# Tuning a helical minibinder against a DUF3127 protein

The starting design is a 93-residue minibinder that lays three helices against the strands and loops of its target, a DUF3127 domain-containing protein from Bacteroidota. All structures and outcomes described here are computed predictions, unverified by measurement.

Target sequence, possibly one domain of the protein: MEIIGRLSELLPEQSGQGKGGNAWRKRSFVIETLDDQYPKKVCIDAWGDRIENITSLAVGDEITVSFDIESREYNGRWYTNVKAWRIDKKQAAAAPSNPPLPGADDMPPPPEPTDDLPF

Starting binder: SRLEALEFELMDIVAEEVRRQAAGRPRAEVEAVLERFEQMAQDAYDYARDEGLSMEDLGDDIVDLVRRLLPPLGVDTDRIIRRLERAVRRRLQ

On the binder's first helix, E4 and E7 form salt bridges with target R72, while F8, M11 and D12 gather around target Y74. On the second, Q42, Y45 and D46 also meet target R72, and D43 and Y47 rest against target W24. The third helix reaches target S15, Q17, K19 and W24.

Each variant changes the parent sequence, meaning the best binder design so far.

## D12L, Y45W and Y47I

Do D to L at position 12, Y to W at position 45 and Y to I at position 47 raise, lower or preserve binding? They lower predicted binding sharply.

In the parent sequence, D12 hydrogen-bonds to target Y74 and N75, while the tyrosines lie against target R72 and W24. Leucine cannot make side-chain hydrogen bonds, which may matter, but the variant has no reliable placement to inspect.

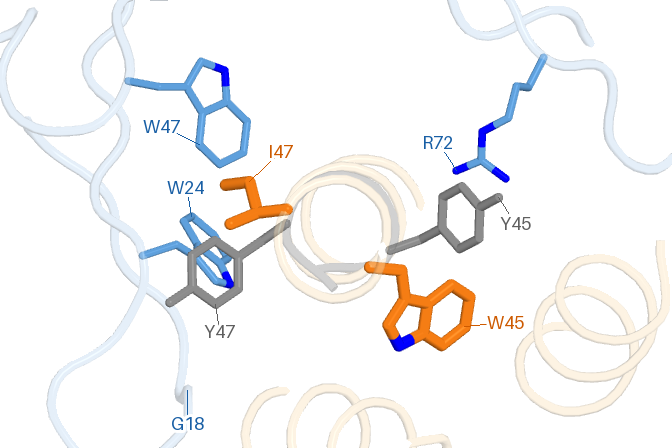
Y47I and Y45W overlaid on the parent pose, with old side chains gray, new ones orange and target residues, including W24, W47 and R72, blue. These views use one predicted model apiece and draw its polar contacts as dashes; the text follows the consensus of the predictions, so the two can differ.

## M40I and D43V

Should we expect M to I at position 40 with D to V at position 43 to keep, gain or lose binding? It is likely to lose a great deal.

I40 settles against target W24, and V43 still touches target W24, K26 and W47, but the salt bridge to K26 disappears. Losing that polar partner is a plausible cost, as is placing two beta-branched residues in a helix.

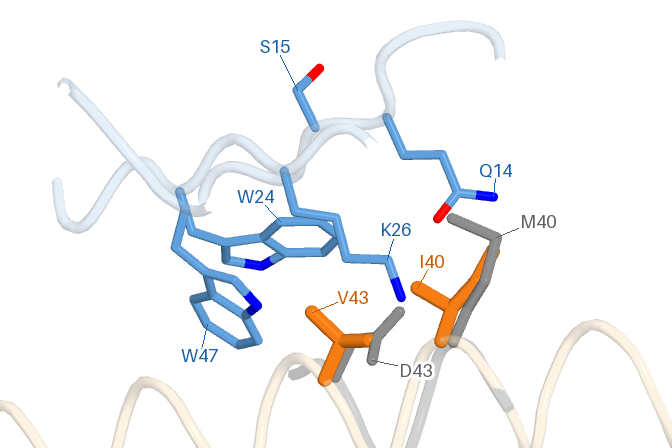
D43V and M40I beside target W24, K26 and W47.

## D43A and Y45D

Do D to A at position 43 and Y to D at position 45 improve binding? No, predicted binding is much worse.

No dependable pose emerges. Alanine cannot pair with target K26 as D43 does, and aspartate lacks the broad ring that Y45 offers target R72. Either loss could contribute.

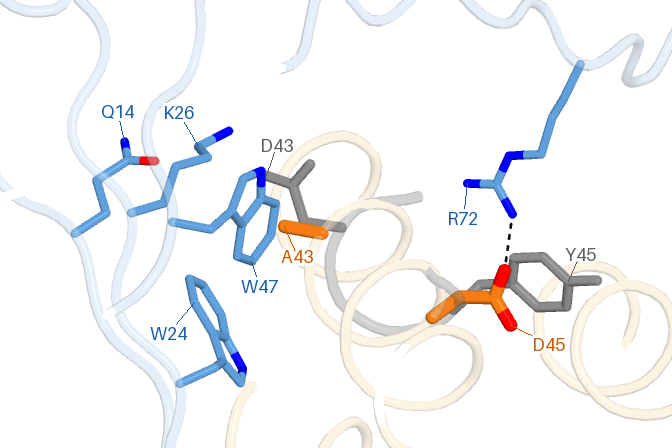
D43A and Y45D with target W24, K26, W47 and R72.

## E4Q, D46E and R68K

Does binding rise, fall or hold with E to Q at position 4, D to E at position 46 and R to K at position 68? It is predicted to fall steeply.

These substitutions look mild, yet they leave the binder's placement uncertain. E4 and D46 both pair with target R72 in the parent sequence, and R68 hydrogen-bonds to the backbone of target S15. Such contacts may depend on exact charge and reach.

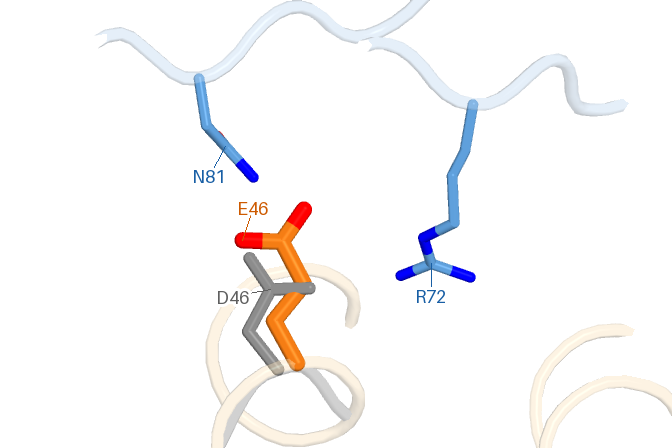
D46E superimposed on the parent pose near target R72 and N81.

## E35Q, Y45Q and D60S

Is a variant with E to Q at position 35, Y to Q at position 45 and D to S at position 60 likely to keep, gain or lose binding? A large loss is expected.

E35 only grazes target R77, and D60 has no lasting target contact. Suspicion therefore falls on removing the Y45 ring from target R72, although there is no trustworthy pose to confirm it.

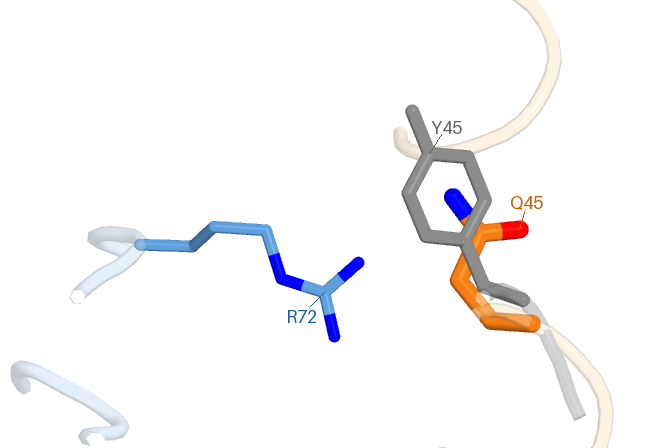
Y45Q beside target R72.

## D12E, R49K and D61E

Do D to E at position 12, R to K at position 49 and D to E at position 61 help? No, modelled binding is far weaker.

Every charge is conserved, but the binder finds no convincing position. The original side chains meet target Y74, E70 and Q17 respectively, so shape and length presumably matter in at least one of these places.

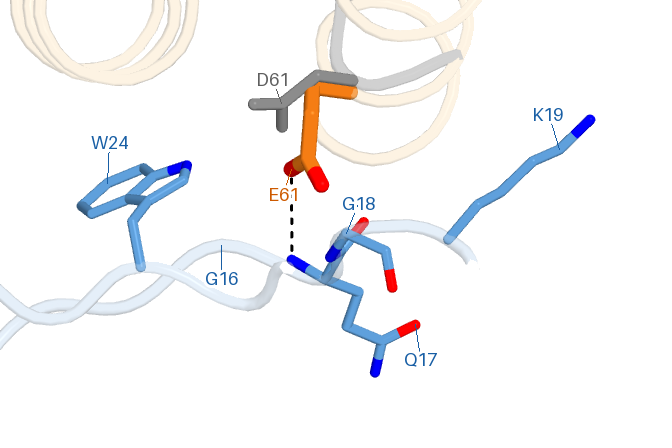
D61E near target Q17, K19 and W24.

## E35D, M40S and D43V

What happens to binding with E to D at position 35, M to S at position 40 and D to V at position 43? It drops heavily in the prediction.

E35 and M40 are marginal contacts in the parent sequence, whereas D43 pairs with target K26. Valine again removes that charge, a possible cause, though the new pose is too uncertain to say.

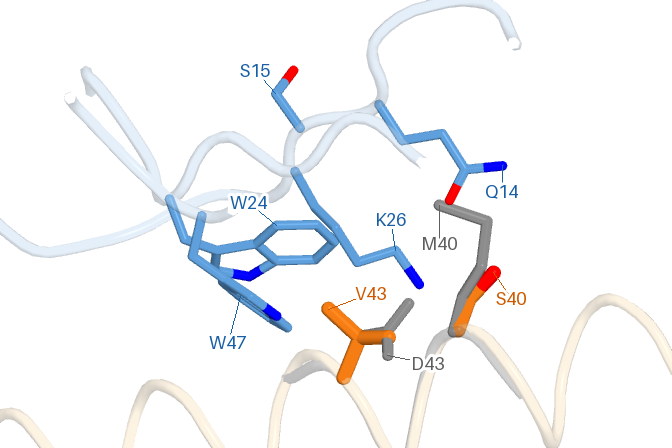
D43V and M40S laid onto the parent pose by target W24, K26 and W47.

## E7D, Y45F and D50K

Would you expect E to D at position 7, Y to F at position 45 and D to K at position 50 to keep, gain or lose binding? They are likely to lose much of it.

D7 and F45 maintain their contacts with target R72. K50, however, gives up the salt bridge to target K83, which it may repel, and binder D46 loses its bridge to target R72.

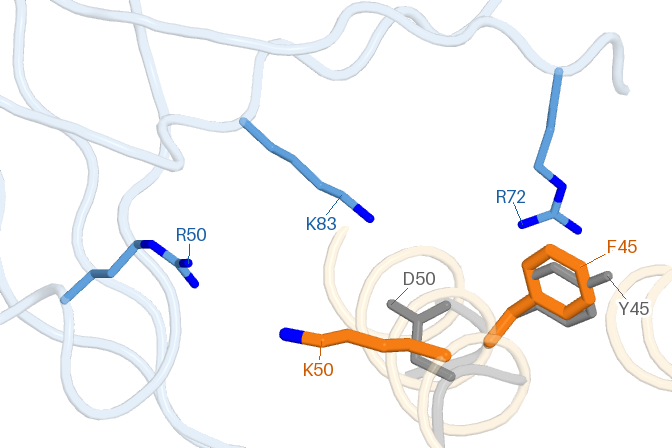
D50K and Y45F with target R72 and K83.

## Q42I and Y45Q

Do Q to I at position 42 and Y to Q at position 45 improve binding? No, they are predicted to weaken it.

I42 lies against target R72 and Y79, and Q45 still touches R72. But the binder shifts, and its D43 no longer nestles against target W24 and K26, which may outweigh the local gains.

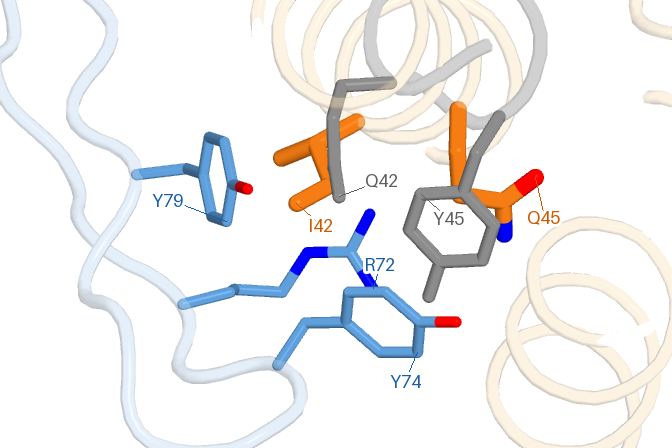
Q42I and Y45Q among target R72, Y74 and Y79.

## D12L, A44Y and Y47W

Do D to L at position 12, A to Y at position 44 and Y to W at position 47 raise, lower or preserve binding? They greatly lower it in the model.

No credible arrangement appears. A44 and Y47 both sit by target W24, so larger rings might crowd it, while leucine again removes the polar group that meets target Y74 and N75.

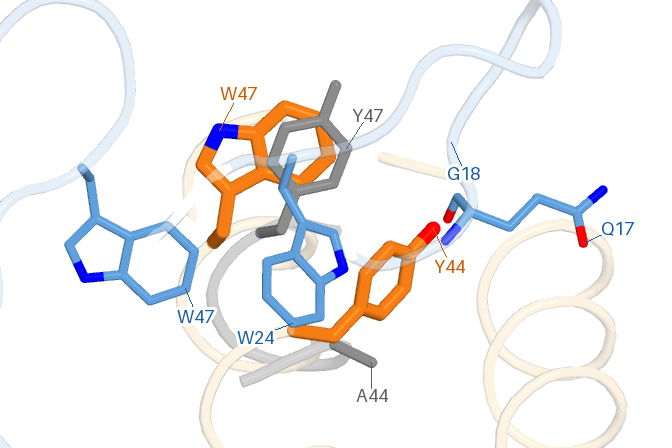
Y47W and A44Y overlaid on the parent pose near target W24 and W47.

## F8Y and Q42L

Is binding kept, gained or lost with F to Y at position 8 and Q to L at position 42? Some is likely lost.

Y8 adds a hydrogen bond to the backbone of target E73, and L42 stays against target Y79. Meanwhile binder E4 and E7 both lose their salt bridges to target R72, apparently a poor exchange.

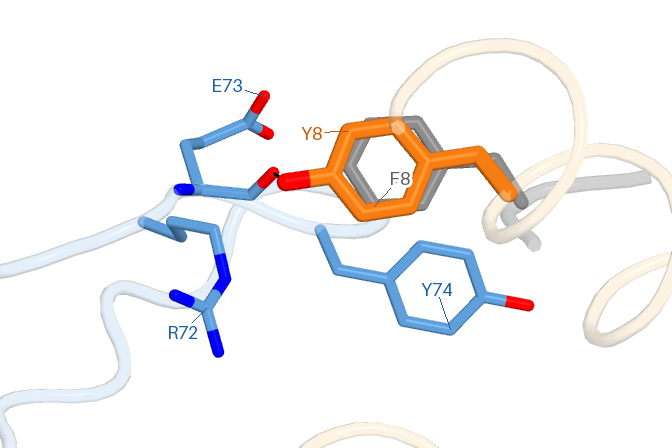
F8Y beside target R72, E73 and Y74.

## A44Y and D57W

Do A to Y at position 44 and D to W at position 57 strengthen binding? No, it is predicted to be far worse.

Tryptophan cannot reproduce the salt bridge from D57 to target K19, and tyrosine adds bulk near target W24. With the pose unresolved, both explanations remain tentative.

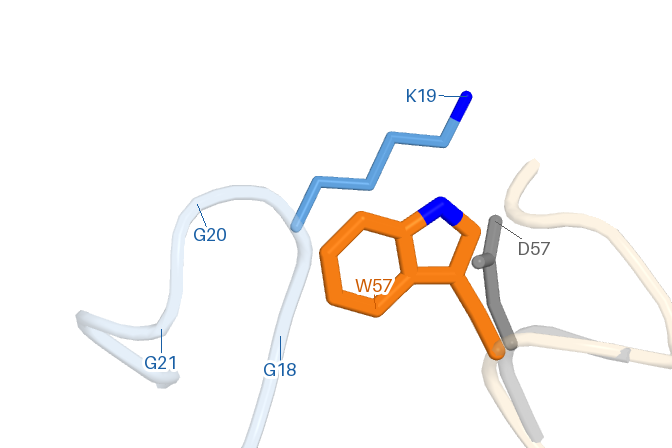
D57W placed on the parent pose by target G18, K19, G20 and G21.

## Q42D and Y45L

Does binding rise, fall or hold with Q to D at position 42 and Y to L at position 45? The prediction is a steep fall.

The variant cannot be placed reliably. Aspartate may be too short to reach target Y79 as Q42 does, and leucine offers target R72 no aromatic face.

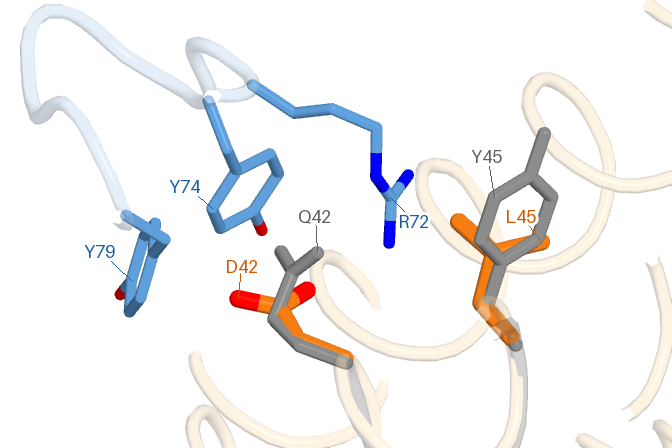
Q42D and Y45L superimposed on the parent pose with target R72, Y74 and Y79.

## E35G, Q42E and D61N

Should E to G at position 35, Q to E at position 42 and D to N at position 61 keep, gain or lose binding? They are likely to lose binding.

E42 gains a salt bridge to target R72 while binder D46 loses its own, suggesting competition for one arginine. N61 trades contacts with target Q17 and W24 for a hydrogen bond to the G18 backbone. Glycine may also loosen the second helix.

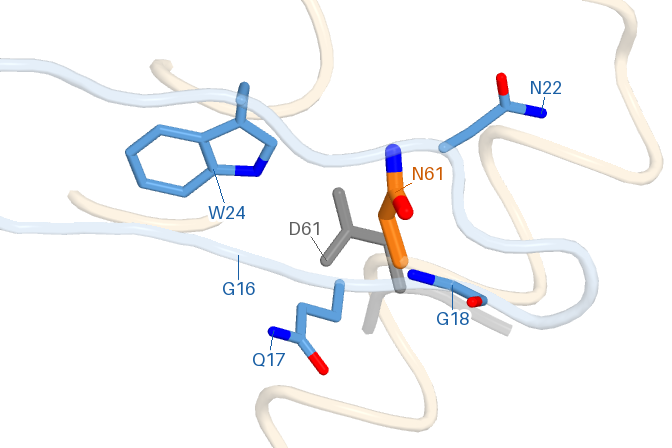
D61N near target Q17, G18 and W24.

## Q42M and D43N

Do Q to M at position 42 and D to N at position 43 improve binding? Yes, predicted binding improves.

M42 lies against target R72 as well as Y79, perhaps because its flexible, unbranched chain can fit both. N43 keeps the packing against target W24, K26 and W47 and replaces the K26 salt bridge with a hydrogen bond, so a charge seems unnecessary here. Neither substitution is tested alone, and both enter the parent sequence.

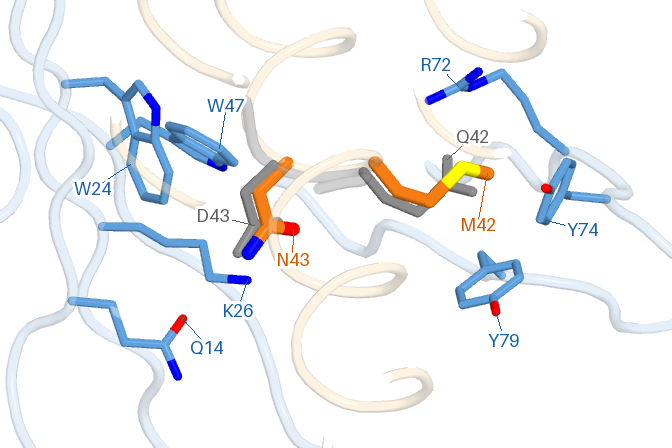
D43N and Q42M with target W24, K26, W47, R72 and Y79.

## E16A and Q39E

Do E to A at position 16 and Q to E at position 39 raise, lower or preserve binding? They roughly preserve predicted binding.

Position 16 has no regular target contact either way. Q39 merely brushes target Y79, whereas E39 forms a salt bridge with target R77, perhaps worth little in competition with water. Neither substitution is kept.

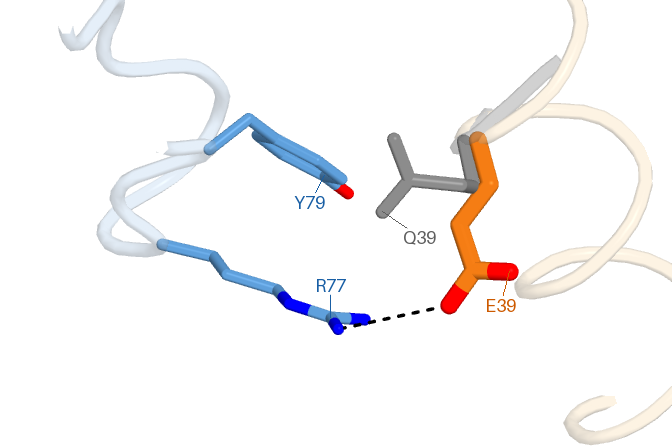
Q39E beside target R77 and Y79.

## M11I, E35D and D64P

Is a variant with M to I at position 11, E to D at position 35 and D to P at position 64 expected to keep, gain or lose binding? It is likely to gain.

I11 stays against target Y74. In the current parent sequence E35 pairs with target R77 and D64 meets target Q17, and both contacts vanish. Elsewhere, binder E38 gains contact with target Y79, and binder M42 with target Y74 in place of R72. The contacts do not clearly explain the improvement, especially as proline usually disturbs helices. All three substitutions carry forward.

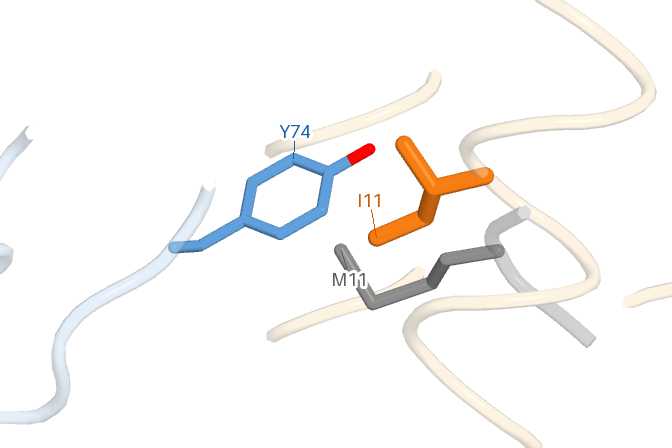
M11I against target Y74.

## D12I, D46Q and Y47A

Do D to I at position 12, D to Q at position 46 and Y to A at position 47 improve binding? No, computed binding is much worse.

I12 loses the hydrogen bond to target Y74. Q46 still bonds to target N81 but cannot form the salt bridge to R72. A47 touches only target W24, where tyrosine also reaches N22, A23 and W47. The damage may well be shared.

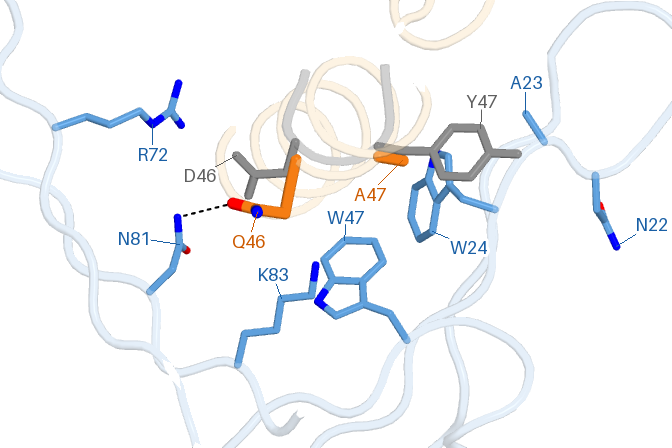
D46Q and Y47A among target W24, W47, R72 and N81.

## I11M, D57E and D61L

Does binding rise, fall or hold with I to M at position 11, D to E at position 57 and D to L at position 61? It is predicted to rise.

The restored M11 remains against target Y74, and the longer E57 reaches a hydrogen bond with target N22. L61 exchanges a hydrogen bond to target W24 for packing across Q17, N22 and W24, suggesting that this patch suits a nonpolar cover. All three are kept, with their separate contributions unknown.

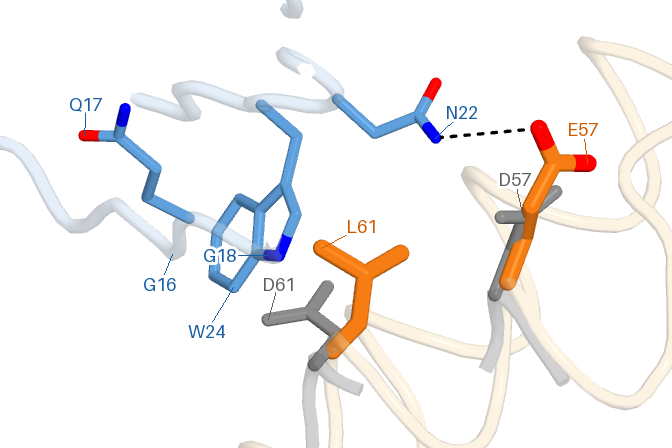
D61L and D57E beside target Q17, N22 and W24.

## What the target asks of a binder

This last variant is the best overall, with predicted binding far above the start and a confidently modelled interface. Its new residues are D35, M42, N43, E57, L61 and P64.

Final binder: SRLEALEFELMDIVAEEVRRQAAGRPRAEVEAVLDRFEQMAMNAYDYARDEGLSMEELGDLIVPLVRRLLPPLGVDTDRIIRRLERAVRRRLQ

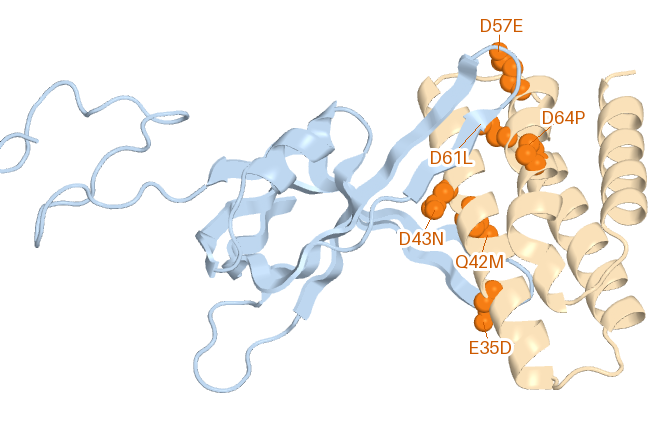
The final complex, with the target pale blue, the binder pale orange and side chains that differ from the start as orange spheres.

The predictions favor acidic side chains facing the target's positive charges: binder E4, E7 and D46 at target R72, D35 at target R77, and D50 at target K83. They also favor covering the target's aromatic rings. Binder F8, M11 and M42 surround target Y74, with D12 adding hydrogen bonds, while binder M40, Y47 and L61 cover target W24.

Position 43 appears to want a small polar side chain that both packs and bonds to target K26. At position 42, flexible methionine accompanies a gain, whereas isoleucine, leucine and both acids accompany losses. Tyrosine remains the favored choice at positions 45 and 47.

Because substitutions always come in groups, the warnings are inferences. The predictions discourage replacing binder D12, D46 or either of those tyrosines, making position 43 nonpolar, putting a large ring at position 44 and reversing the charge at position 50. They also favor judging a new contact by what happens across the whole interface, since a bond gained in one place often comes with another lost.